The target is the RRM domain of polypyrimidine tract-binding protein homolog 3 from Arabidopsis thaliana.

Target sequence: NRILLVTIHHMLYPITVDVLHQVFSPYGFVEKLVTFQKSAGFQALIQYQVQQCAASARTALQGRNIYDGCCQLDIQFSNLEELQVNYNND

Starting design, an antibody Fv with each chain numbered sequentially from its first residue: VH: EVQLVESGGGLVQPGGSLRLSCAASGFTSDLYLTHWVRQAPGKGLEWVARILPALGRTRYADSVKGRFTISADTSKNTAYLQMNSLRAEDTAVYYCARRIIIEDPNSREIVYWGQGTLVTVSS VL: DIQMTQSPSSLSASVGDRVTITCRASQDLLWLGKNLLAWYQQKPGKAPKLLIYWADTLESGVPSRFSGSGSGTDFTLTISSLQPEDFATYYCQQIYDTPRTFGQGTKVEIK

The predicted pose of the binder on its target:
């Protein structure tokens, strides 16, 4: 799957779309990136152009803190095939 | 100005325990990380542990995991290193060091260091 | 764990010499546009002192004769004109991940 569901744990600082783009861009072209705040925490859906890039990103980034001691990445593959505009309401 | 002072070092037998303290003064921020770094006589620097007191998150070097516990009392502006099951190879000068993270969260360097406290583990 | 290799282990130099110390990491240290590597100076009996962070950024109060360069895995500390107070041991440290590993140190001695 080419879409990642990212949950950020232990937030001490807000994490912006720009920061997430910087974190995930080295692994391939990011087609769509949406963020949302839910009861489960701060989350993002990140769509790569190619599934292999999403897999590489997850392998490299899983469990990593974006900042020192905080903002830990928890990355899962999404069941979604394509992000839609209406999905941002989640 | 800003100061970190370690205490609690000394001579201890193998298998024994010591508790080191790191008292901070002159700091006004509650967003910081405290590290312990040790240096065996004539040897290089070895990172031991760190704590982020704001979130209670800790990490340890493999060489001390399970034997050492880092903690903090933010009301006393003091960090601690509880060292159990001490071994001869734990003999070192132990430095506490602090990173303040107020302005740049991606700034990870260690800026402030104490002068160290000597721990000798010997029969 | 990220391994840090410094070269040389020691060197002898005279006042006024240009000194170069290298540090190599076992993996890329680039994160959020910064190379997460620091350089420290340590004199006998004293705590280390931060010289450079983000591989190339000089800490406040550090003389401009110190500079850092490099990216990815290969880094260099340069002292452009060695002064008597610069005879010390220098350490690199990766600040990318825990454990925050140090290089083994480079001792700079009077020739």
């Amino acid at each position: 799957n080419r879409i990642l569901l990212v949950t950020i744990h232990h937030m001490l600082y807000p994490i912006t779309v720009d920061v997430l783009h910087q974190v995930f861009s080295p692994y391939g072209f990011v087609e769509k990136l949406v963020t949302f705040q839910k009861s489960a925490g701060f989350q993002a859906l990140i769509q790569y152009q190619v599934q292999q890039c999403a897999a590489s990103a997850r392998t490299a980034l899983q469990g990593r803190n974006i900042y020192d001691g905080c903002c830990q990445l928890d990355i899962q593959f999404s069941n979604l095939e394509e992000l839609q505009v209406n999905y941002n309401n989640d | 100005e800003v100061q970190l002072v370690e205490s609690g070092g000394g001579l201890v037998q193998p298998g024994g325990s010591l508790r080191l303290s790191c008292a901070a003064s002159g700091f006004t921020s509650d967003l910081y990380l405290t590290h312990w770094v040790r240096q065996a006589p004539g040897k290089g620097l070895e990172w031991v542990a760190r704590i982020l007191p704001a979130l209670g998150r800790t990490r340890y070097a493999d060489s001390v995991k399970g034997r050492f516990t880092i903690s903090a009392d933010t009301s006393k502006n003091t960090a601690y290193l509880q060292m159990n099951s001490l071994r001869a190879e734990d003999t070192a000068v132990y430095y506490c060091a602090r990173r303040i993270i107020i302005e740049d969260p991606n700034s990870r360097e260690i800026v402030y260091w104490g002068q160290g406290t000597l721990v000798t583990v010997s029969s | 764990d990220i391994q840090m290799t410094q070269s040389p282990s020691s060197l002898s130099a005279s006042v006024g010499d240009r000194v170069t110390i290298t540090c190599r990491a076992s993996q890329d240290l680039l994160w959020l546009g910064k190379n997460l590597l620091a350089w420290y100076q340590q004199k006998p009996g004293k705590a280390p002192k931060l010289l450079i962070y983000w591989a190339d950024t000089l800490e406040s109060g550090v003389p401009s004769r110190f500079s850092g360069s490099g990216s990815g895995t290969d880094f260099t500390l340069t002292i452009s004109s060695l002064q008597p107070e610069d005879f010390a041991t220098y350490y690199c440290q990766q600040i990318y991940d825990t454990p925050r590993t140090f290089g083994q140190g480079t001792k700079v001695e009077i020739k």

Structures and outcomes alike are computed, the outcomes coming from a model's scoring of the interface; nothing here was measured.

### Design 1: heavy R99H/light R100A

Both mutations sat in third CDR loops facing target Asp68. Heavy Arg99 only grazed that aspartate, while light Arg100 formed a salt bridge with it. The double mutation was predicted to leave the binder's hold on the target far looser than the starting design's, so the start remained the incumbent. The model could no longer place the binder with confidence. The likely reason is the loss of positive charge opposite Asp68, though the pair does not show which change mattered more.

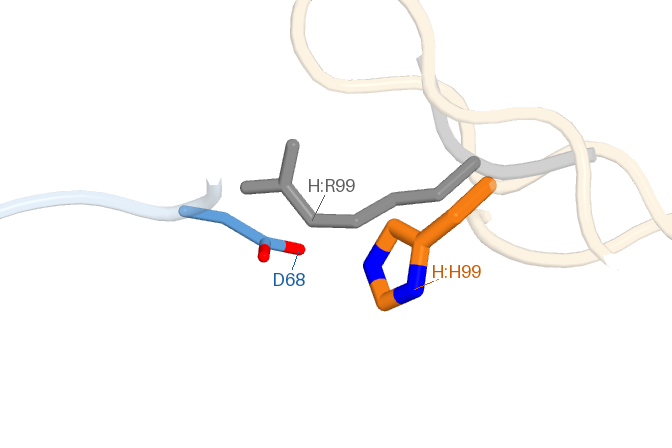
Heavy R99H near target Asp68, with the variant laid onto the earlier design's pose; the old side chain is gray, the new one orange and the target blue. The close-ups each come from a single predicted structure, whose polar contacts are dashed; some don't hold up in repeat predictions, and the text doesn't count them.

### Design 2: light W31D/light R100K

Light Trp31, in CDR-L1, packed against target Val23, Leu61, Arg64 and Ile66, and its side chain hydrogen-bonded to the backbone of Ile66. Light Arg100 held its salt bridge to Asp68. Against the target, the W31D/R100K form was predicted to perform far worse than the incumbent, which stayed in place. Again no reliable pose emerged. Aspartate is small and charged, a poor substitute for a large aromatic ring beside Val23 and Leu61, but the two mutations were not separated here.

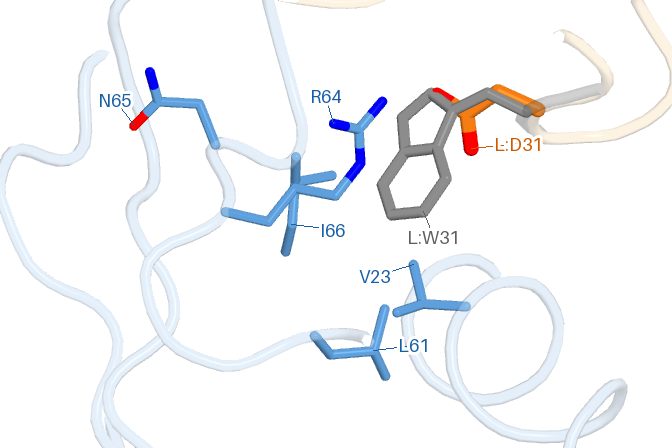
Light W31D near target Val23, Leu61, Arg64, Asn65 and Ile66, with the variant laid onto the earlier design's pose.

### Design 3: heavy I101Y

Heavy Ile101, in CDR-H3, made only slight contact with target Tyr13. Once I101Y was made, the binder was predicted to grip the target more tightly than the incumbent did, and this design took its place. Tyr101 packed against Tyr13, and its side chain hydrogen-bonded to the backbone of Asp68, while heavy Leu31 lost its contact with Leu12. Tyrosine probably helped by offering both an aromatic ring and a polar hydroxyl where isoleucine had neither.

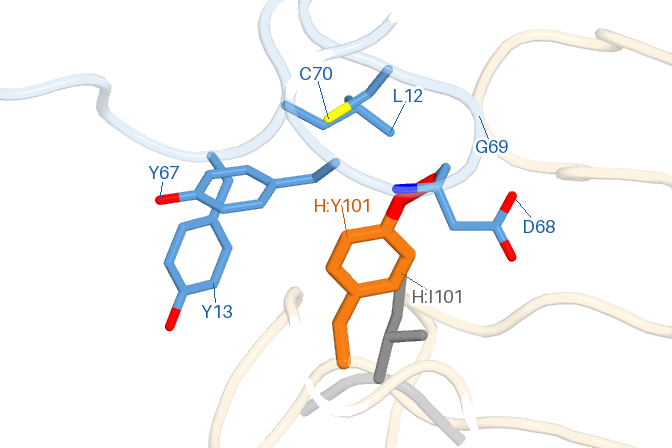
Heavy I101Y near target Leu12, Tyr13, Tyr67, Asp68, Gly69 and Cys70.

### Design 4: light R100K

This mutation returned alone, on the new incumbent, where light Arg100 still bridged to target Asp68. With R100K in place, the binder was predicted to bind about as well as before, and the incumbent was kept. Lys100 preserved the salt bridge, the likely reason for so little change. Heavy Leu31 and Leu55 gained contacts with Leu12 and Cys70, while heavy Arg108 lost its bond to the Ile66 backbone and its packing on Asp68. The result also suggests that W31D did most of the harm in design 2, although the background differed.

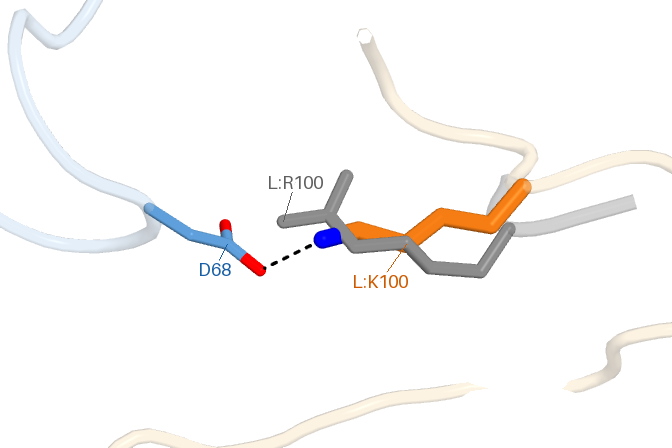
Light R100K near target Asp68.

### Design 5: heavy L55Y

Heavy Leu55, in CDR-H2, packed against target His10 and Leu12. Under L55Y, the predicted affinity moved downward, and the incumbent stayed. Tyr55 kept Leu12 but lost His10. Nearby, heavy Arg57 gave up its packing on Gly69 and heavy Tyr101 its packing on Tyr13. The larger, more polar side chain probably fitted this spot less well than leucine.

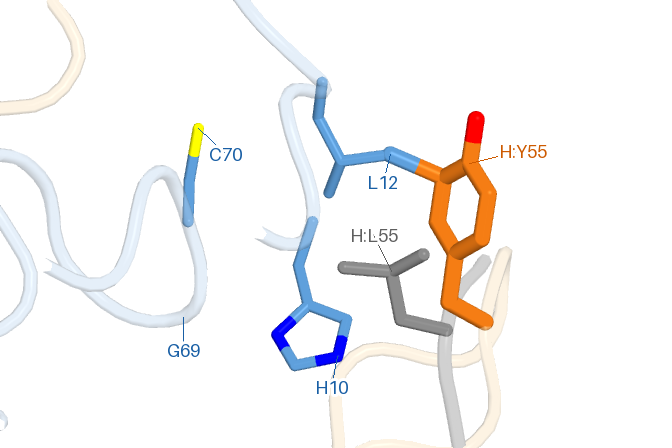
Heavy L55Y near target His10, Leu12, Gly69 and Cys70.

### Design 6: heavy L31K/heavy D104S

Heavy Leu31, in CDR-H1, just brushed target Leu12, and heavy Asp104, in CDR-H3, had no steady contact with the target. The pair can be thought of as a predicted upgrade to binding, and it became the incumbent. Lys31 packed against both Leu12 and Tyr13, plausibly because its chain is longer; Ser104 still touched nothing steadily. Heavy Leu55 gained Cys70 and heavy Arg99 a salt bridge with Asp68, while heavy Ala54 lost Leu12 and heavy Arg108 lost its contacts with Ile66 and Asp68. The credit cannot be divided between the two mutations.

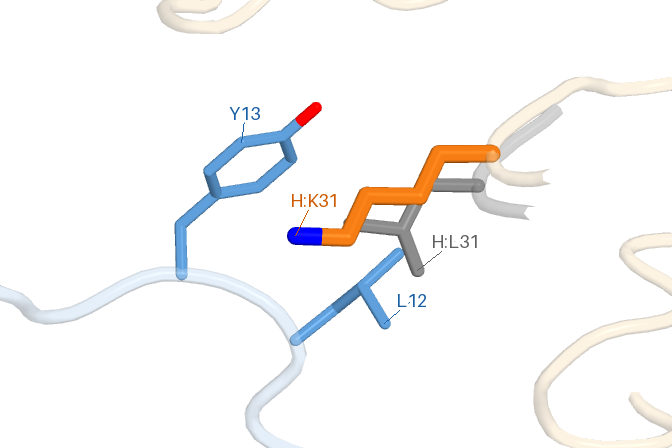
Heavy L31K near target Leu12 and Tyr13.

### Design 7: heavy R50Q/heavy L55W/light W31S/light D97Q

Heavy Arg50 made slight contacts with target Asn65, Asp68 and Gly69, and heavy Leu55 packed against His10 and Cys70. Light Trp31 kept its broad contact around Val23, Leu61, Arg64 and Ile66, and light Asp97, in CDR-L3, grazed Arg64. The four mutations were predicted to leave the binder's hold far looser than the incumbent's, which was retained. No dependable pose was found. Serine is too small to replace the contact area of Trp31, a plausible cause, but the set does not isolate it.

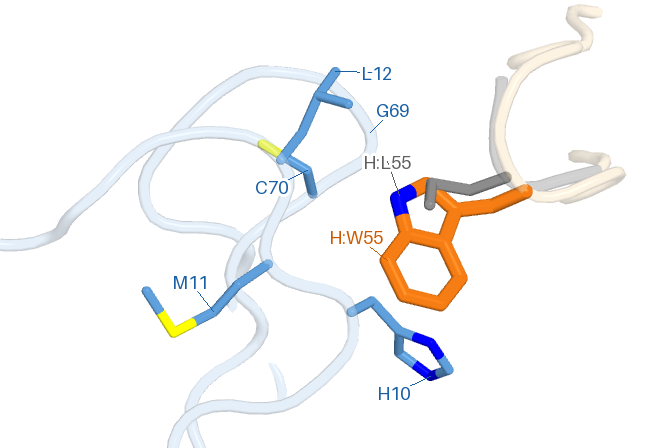
Heavy L55W near target His10, Met11, Leu12, Gly69 and Cys70, with the variant laid onto the earlier design's pose.

### Design 8: heavy K31F/heavy R57N/heavy P105W/light Y96E

Heavy Lys31 packed against target Leu12 and Tyr13, and heavy Pro105 against Tyr13 and Tyr67. Heavy Arg57 packed on His10, and its side chain hydrogen-bonded to Asn65, Gln72 and the Gly69 backbone. Light Tyr96 packed on Arg64 and bonded to it through its own backbone. Against the target, this form was predicted to perform far worse than the incumbent, which stayed. Phe31 and Trp105 each lost Tyr13, and Asn57 only grazed Gly69, probably because it is much shorter than arginine. Glu96 did gain a salt bridge with Arg64, evidently not enough to compensate.

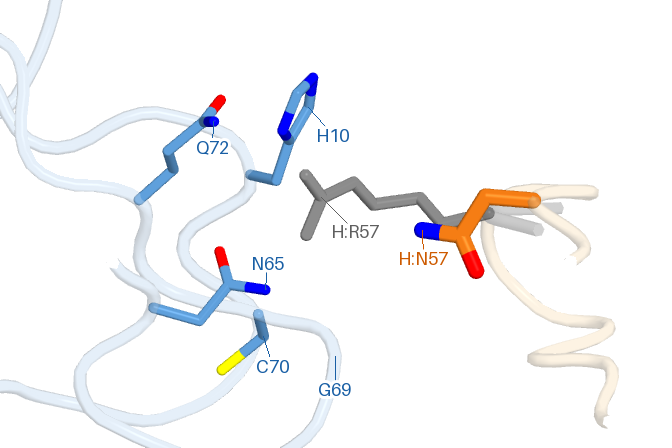
Heavy R57N near target His10, Asn65, Gly69, Cys70 and Gln72.

### Design 9: heavy R99T/heavy Y101P/heavy N106T/light R100K

Heavy Arg99 and light Arg100 both bridged to target Asp68. Heavy Tyr101 packed against Leu12, Tyr13 and Asp68, with a side-chain bond to the Asp68 backbone; heavy Asn106 had no steady contact. Once these mutations were made, the binder was predicted to grip the target more tightly than the incumbent did, and the design was carried forward. Thr99 only grazed Asp68, and neither Pro101 nor Thr106 made steady contact, but Lys100 kept its bridge. Heavy Ala54 gained Leu12, Ile102 gained Tyr13, and Pro105 exchanged Tyr13 for Ile66. These contacts do not clearly explain the gain; proline may have helped by restricting the loop.

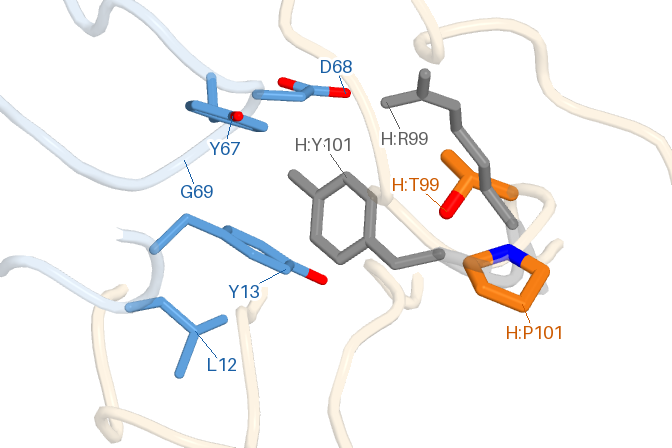
Heavy Y101P and R99T near target Leu12, Tyr13, Tyr67, Asp68 and Gly69.

### Design 10: heavy R57L/heavy I102F/heavy S107F/light K100R

Heavy Arg57 retained its packing on target His10 and its hydrogen bonds to Asn65, Gln72 and Gly69. Heavy Ile102 packed on Tyr13 and Asp68, with a backbone bond to Tyr13; heavy Ser107 grazed Asp68, and light Lys100 bridged to it. With all four mutations in place, the binder was predicted to bind worse, and the incumbent stayed. Phe107 spread across Arg64 to Asp68 and Arg100 kept the salt bridge, but Phe102 made only slight contacts. Leu57 still reached His10 yet, being nonpolar, could not replace arginine's hydrogen bonds, a likely part of the loss.

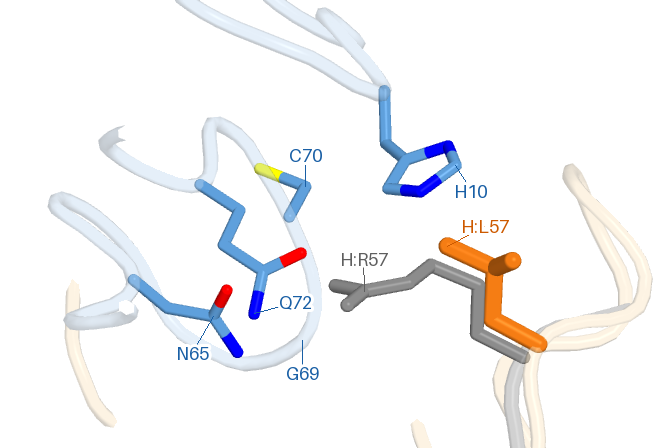
Heavy R57L near target His10, Asn65, Gly69, Cys70 and Gln72.

### Design 11: heavy K31Y/heavy R108Y

Heavy Lys31 packed against target Leu12. Heavy Arg108 lay close to the similarly charged Arg64, packed on Asp68, and hydrogen-bonded to the backbones of Asn65 and Ile66. Under this pair, the predicted affinity did not move appreciably, and the incumbent was kept. Tyr31 reached Leu12 and Tyr13. Tyr108 lost the two backbone bonds but gained one to Arg64, and removing the like charge may have helped balance the exchange.

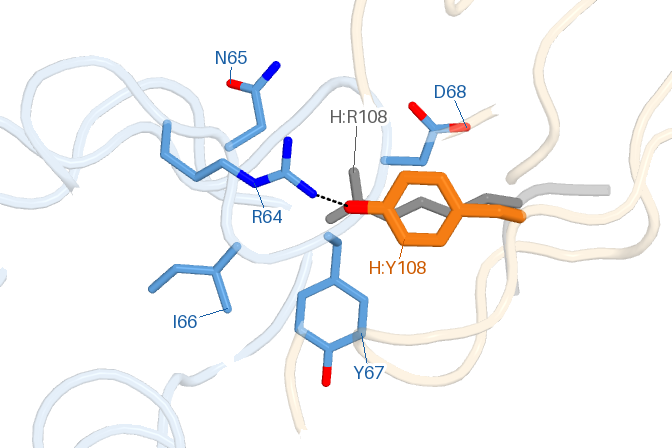
Heavy R108Y near target Arg64, Asn65, Ile66, Tyr67 and Asp68.

### Design 12: heavy L52H

Heavy Leu52, in CDR-H2, packed against target Gly69. L52H can be thought of as a predicted downgrade to binding, and the incumbent held. His52 touched both Leu12 and Gly69, but its neighbors lost ground: Lys31 left Leu12, Leu55 left His10, and Arg57 lost its bond to Asn65. Histidine's greater polarity probably suits this position less well than leucine.

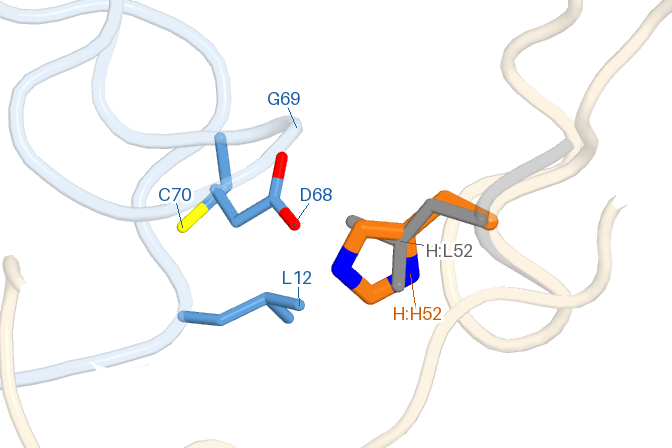
Heavy L52H near target Leu12, Asp68, Gly69 and Cys70.

### Design 13: heavy R50Q/heavy L55I

Heavy Arg50 grazed target Asn65 and Gly69, and heavy Leu55 packed against His10 and Leu12. The pair was predicted to leave the binder's hold about as it was, and the incumbent stayed. Gln50 made similarly slight contacts. Ile55 kept both partners and added Cys70, as might be expected of a nonpolar side chain of similar size.

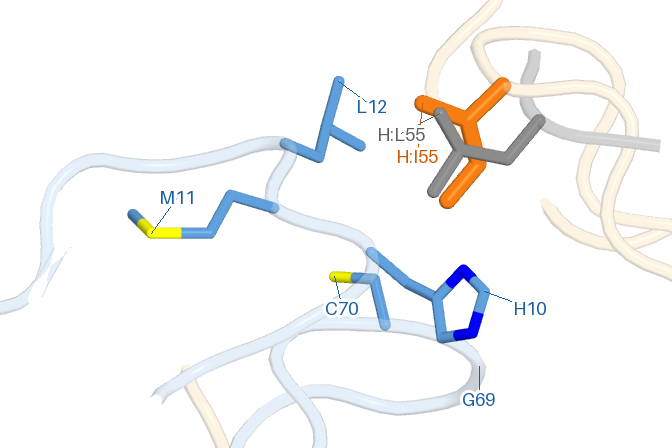
Heavy L55I near target His10, Met11, Leu12, Gly69 and Cys70.

### Design 14: heavy K31M/heavy E103W/heavy S104F/light D97W

Heavy Lys31 packed against target Leu12. Heavy Glu103 grazed Tyr13 and Tyr67, heavy Ser104 grazed Tyr67, and light Asp97 grazed Arg64. Against the target, this form was predicted to perform far worse than the incumbent, which remained. Yet Met31 touched Leu12 and Tyr13, Trp97 packed on Arg64, and the two new CDR-H3 aromatics made the same slight contacts as before. The contacts do not explain so large a drop.

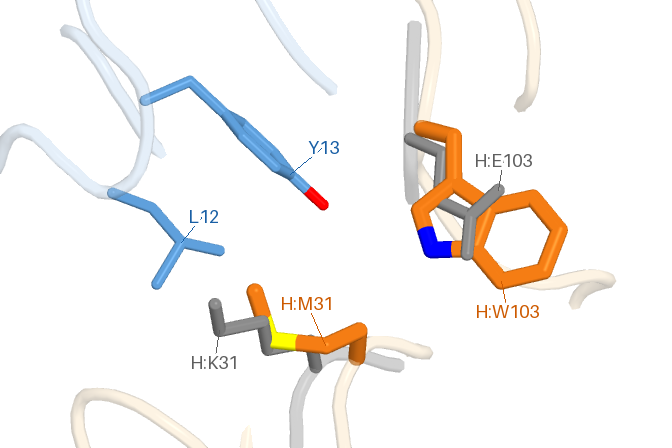
Heavy K31M and E103W near target Leu12 and Tyr13.

### Design 15: heavy L55Y/heavy T99N

Heavy Leu55 packed against target His10 and Leu12, and heavy Thr99 grazed Asp68. Once both mutations were made, the binder was predicted to grip the target more loosely than the incumbent did, so the incumbent stayed. Tyr55 gained Met11, including a bond to its backbone, and Asn99 bonded to Asp68. However, Lys31 and Ala54 lost Leu12, and Leu52 lost Gly69. The bulk of Tyr55 may have disturbed these neighbors.

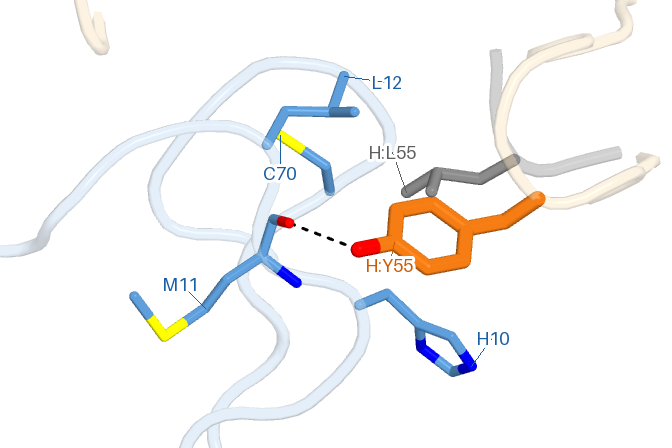
Heavy L55Y near target His10, Met11, Leu12 and Cys70.

### Design 16: heavy L55W/heavy I102F/heavy R108W/light D97Q

Heavy Leu55 packed against target His10 and Leu12, and heavy Ile102 against Tyr13 and Asp68, with its backbone bond to Tyr13. Heavy Arg108 held the backbones of Asn65 and Ile66, and light Asp97 grazed Arg64. With these mutations in place, the binder was predicted to bind far worse, and the incumbent stayed. Trp55 lost His10, Phe102 exchanged Asp68 for Tyr67, and Gln97 changed little. Trp108 packed on Tyr67 and Asp68 but lost both backbone bonds, a plausible contributor.

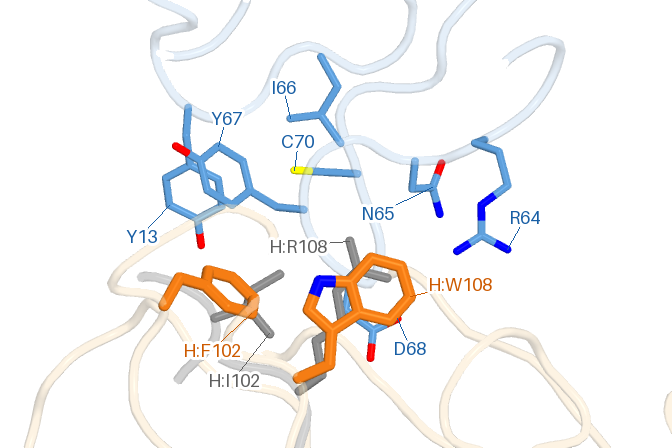
Heavy R108W and I102F near target Tyr13, Arg64, Asn65, Ile66, Tyr67, Asp68 and Cys70.

### Design 17: heavy T99E/heavy S104G/heavy P105W/heavy S107D

Heavy Thr99 and Ser107 grazed target Asp68, Ser104 grazed Tyr67, and Pro105 packed against Ile66 and Tyr67. Under these mutations, the predicted affinity moved downward, and the incumbent stayed. Glu99 sat near Asp68, where like charges should repel. Trp105 only grazed Tyr67, Gly104 did the same, and Asp107 had no steady contact. Heavy Arg50 gained a bridge to Asp68, but Ile102 lost Tyr13.

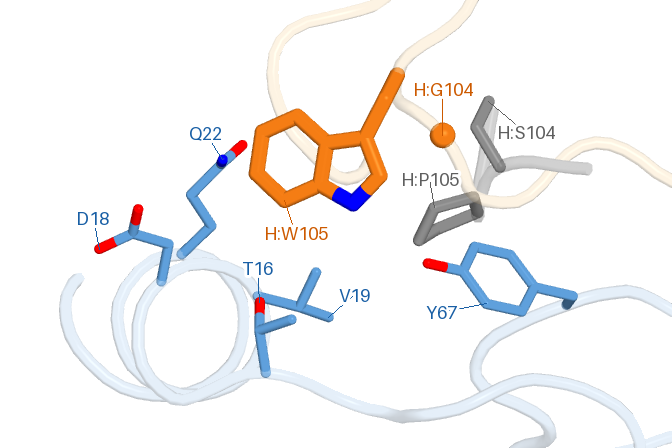
Heavy P105W and S104G near target Thr16, Asp18, Val19, Gln22 and Tyr67, with the old binder laid onto the new pose.

### The final design and what this target wants

The best design overall was design 9, predicted to bind far better than the start. It carries heavy L31K, R99T, I101P, D104S and N106T, with light R100K.

Final design: VH: EVQLVESGGGLVQPGGSLRLSCAASGFTSDKYLTHWVRQAPGKGLEWVARILPALGRTRYADSVKGRFTISADTSKNTAYLQMNSLRAEDTAVYYCARTIPIESPTSREIVYWGQGTLVTVSS VL: DIQMTQSPSSLSASVGDRVTITCRASQDLLWLGKNLLAWYQQKPGKAPKLLIYWADTLESGVPSRFSGSGSGTDFTLTISSLQPEDFATYYCQQIYDTPKTFGQGTKVEIK

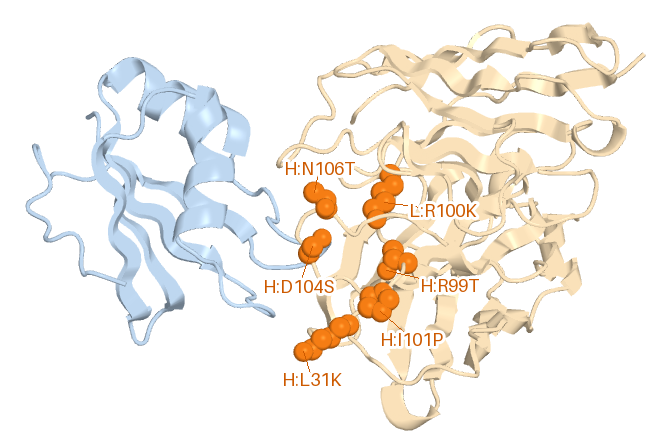
The whole final complex, with the target pale blue, the binder pale orange and the side chains that differ from the start shown as orange spheres.

The predictions favor a binder that keeps a large aromatic at light 31, against target Val23, Leu61, Arg64 and Ile66. Both sets that replaced this tryptophan fell far behind, though always with other mutations present. Light 100 wants a positive charge for Asp68, and lysine and arginine served about equally well. By the same logic, acids near Asp68 are best avoided, although T99E was tested only in a group.

In CDR-H2, heavy 55 favors a mid-sized nonpolar side chain against His10 and Leu12: leucine and isoleucine were comparable, tyrosine alone was worse, and tryptophan appeared only in sets that did far worse. Leucine is preferred to histidine at heavy 52, beside Gly69. Arginine at heavy 57 looks valuable for its hydrogen bonds to Asn65, Gln72 and Gly69; asparagine and leucine both accompanied losses, but never alone.

Heavy 31 seems more tolerant. Lysine came with a gain and tyrosine with no change, while phenylalanine and methionine appeared only in losing groups that cannot be untangled. Heavy 108 appears to accept arginine or tyrosine, which can hydrogen-bond near Arg64; tryptophan is doubtful. Isoleucine at heavy 102 and proline at heavy 105 are the safer choices, since larger aromatics there came only with losses. At heavy 101, tyrosine clearly beat isoleucine in the model, but proline arrived within a better group, so its own share remains unknown. Overall, the predictions favor matched charge and well-fitted nonpolar contacts over added aromatic bulk.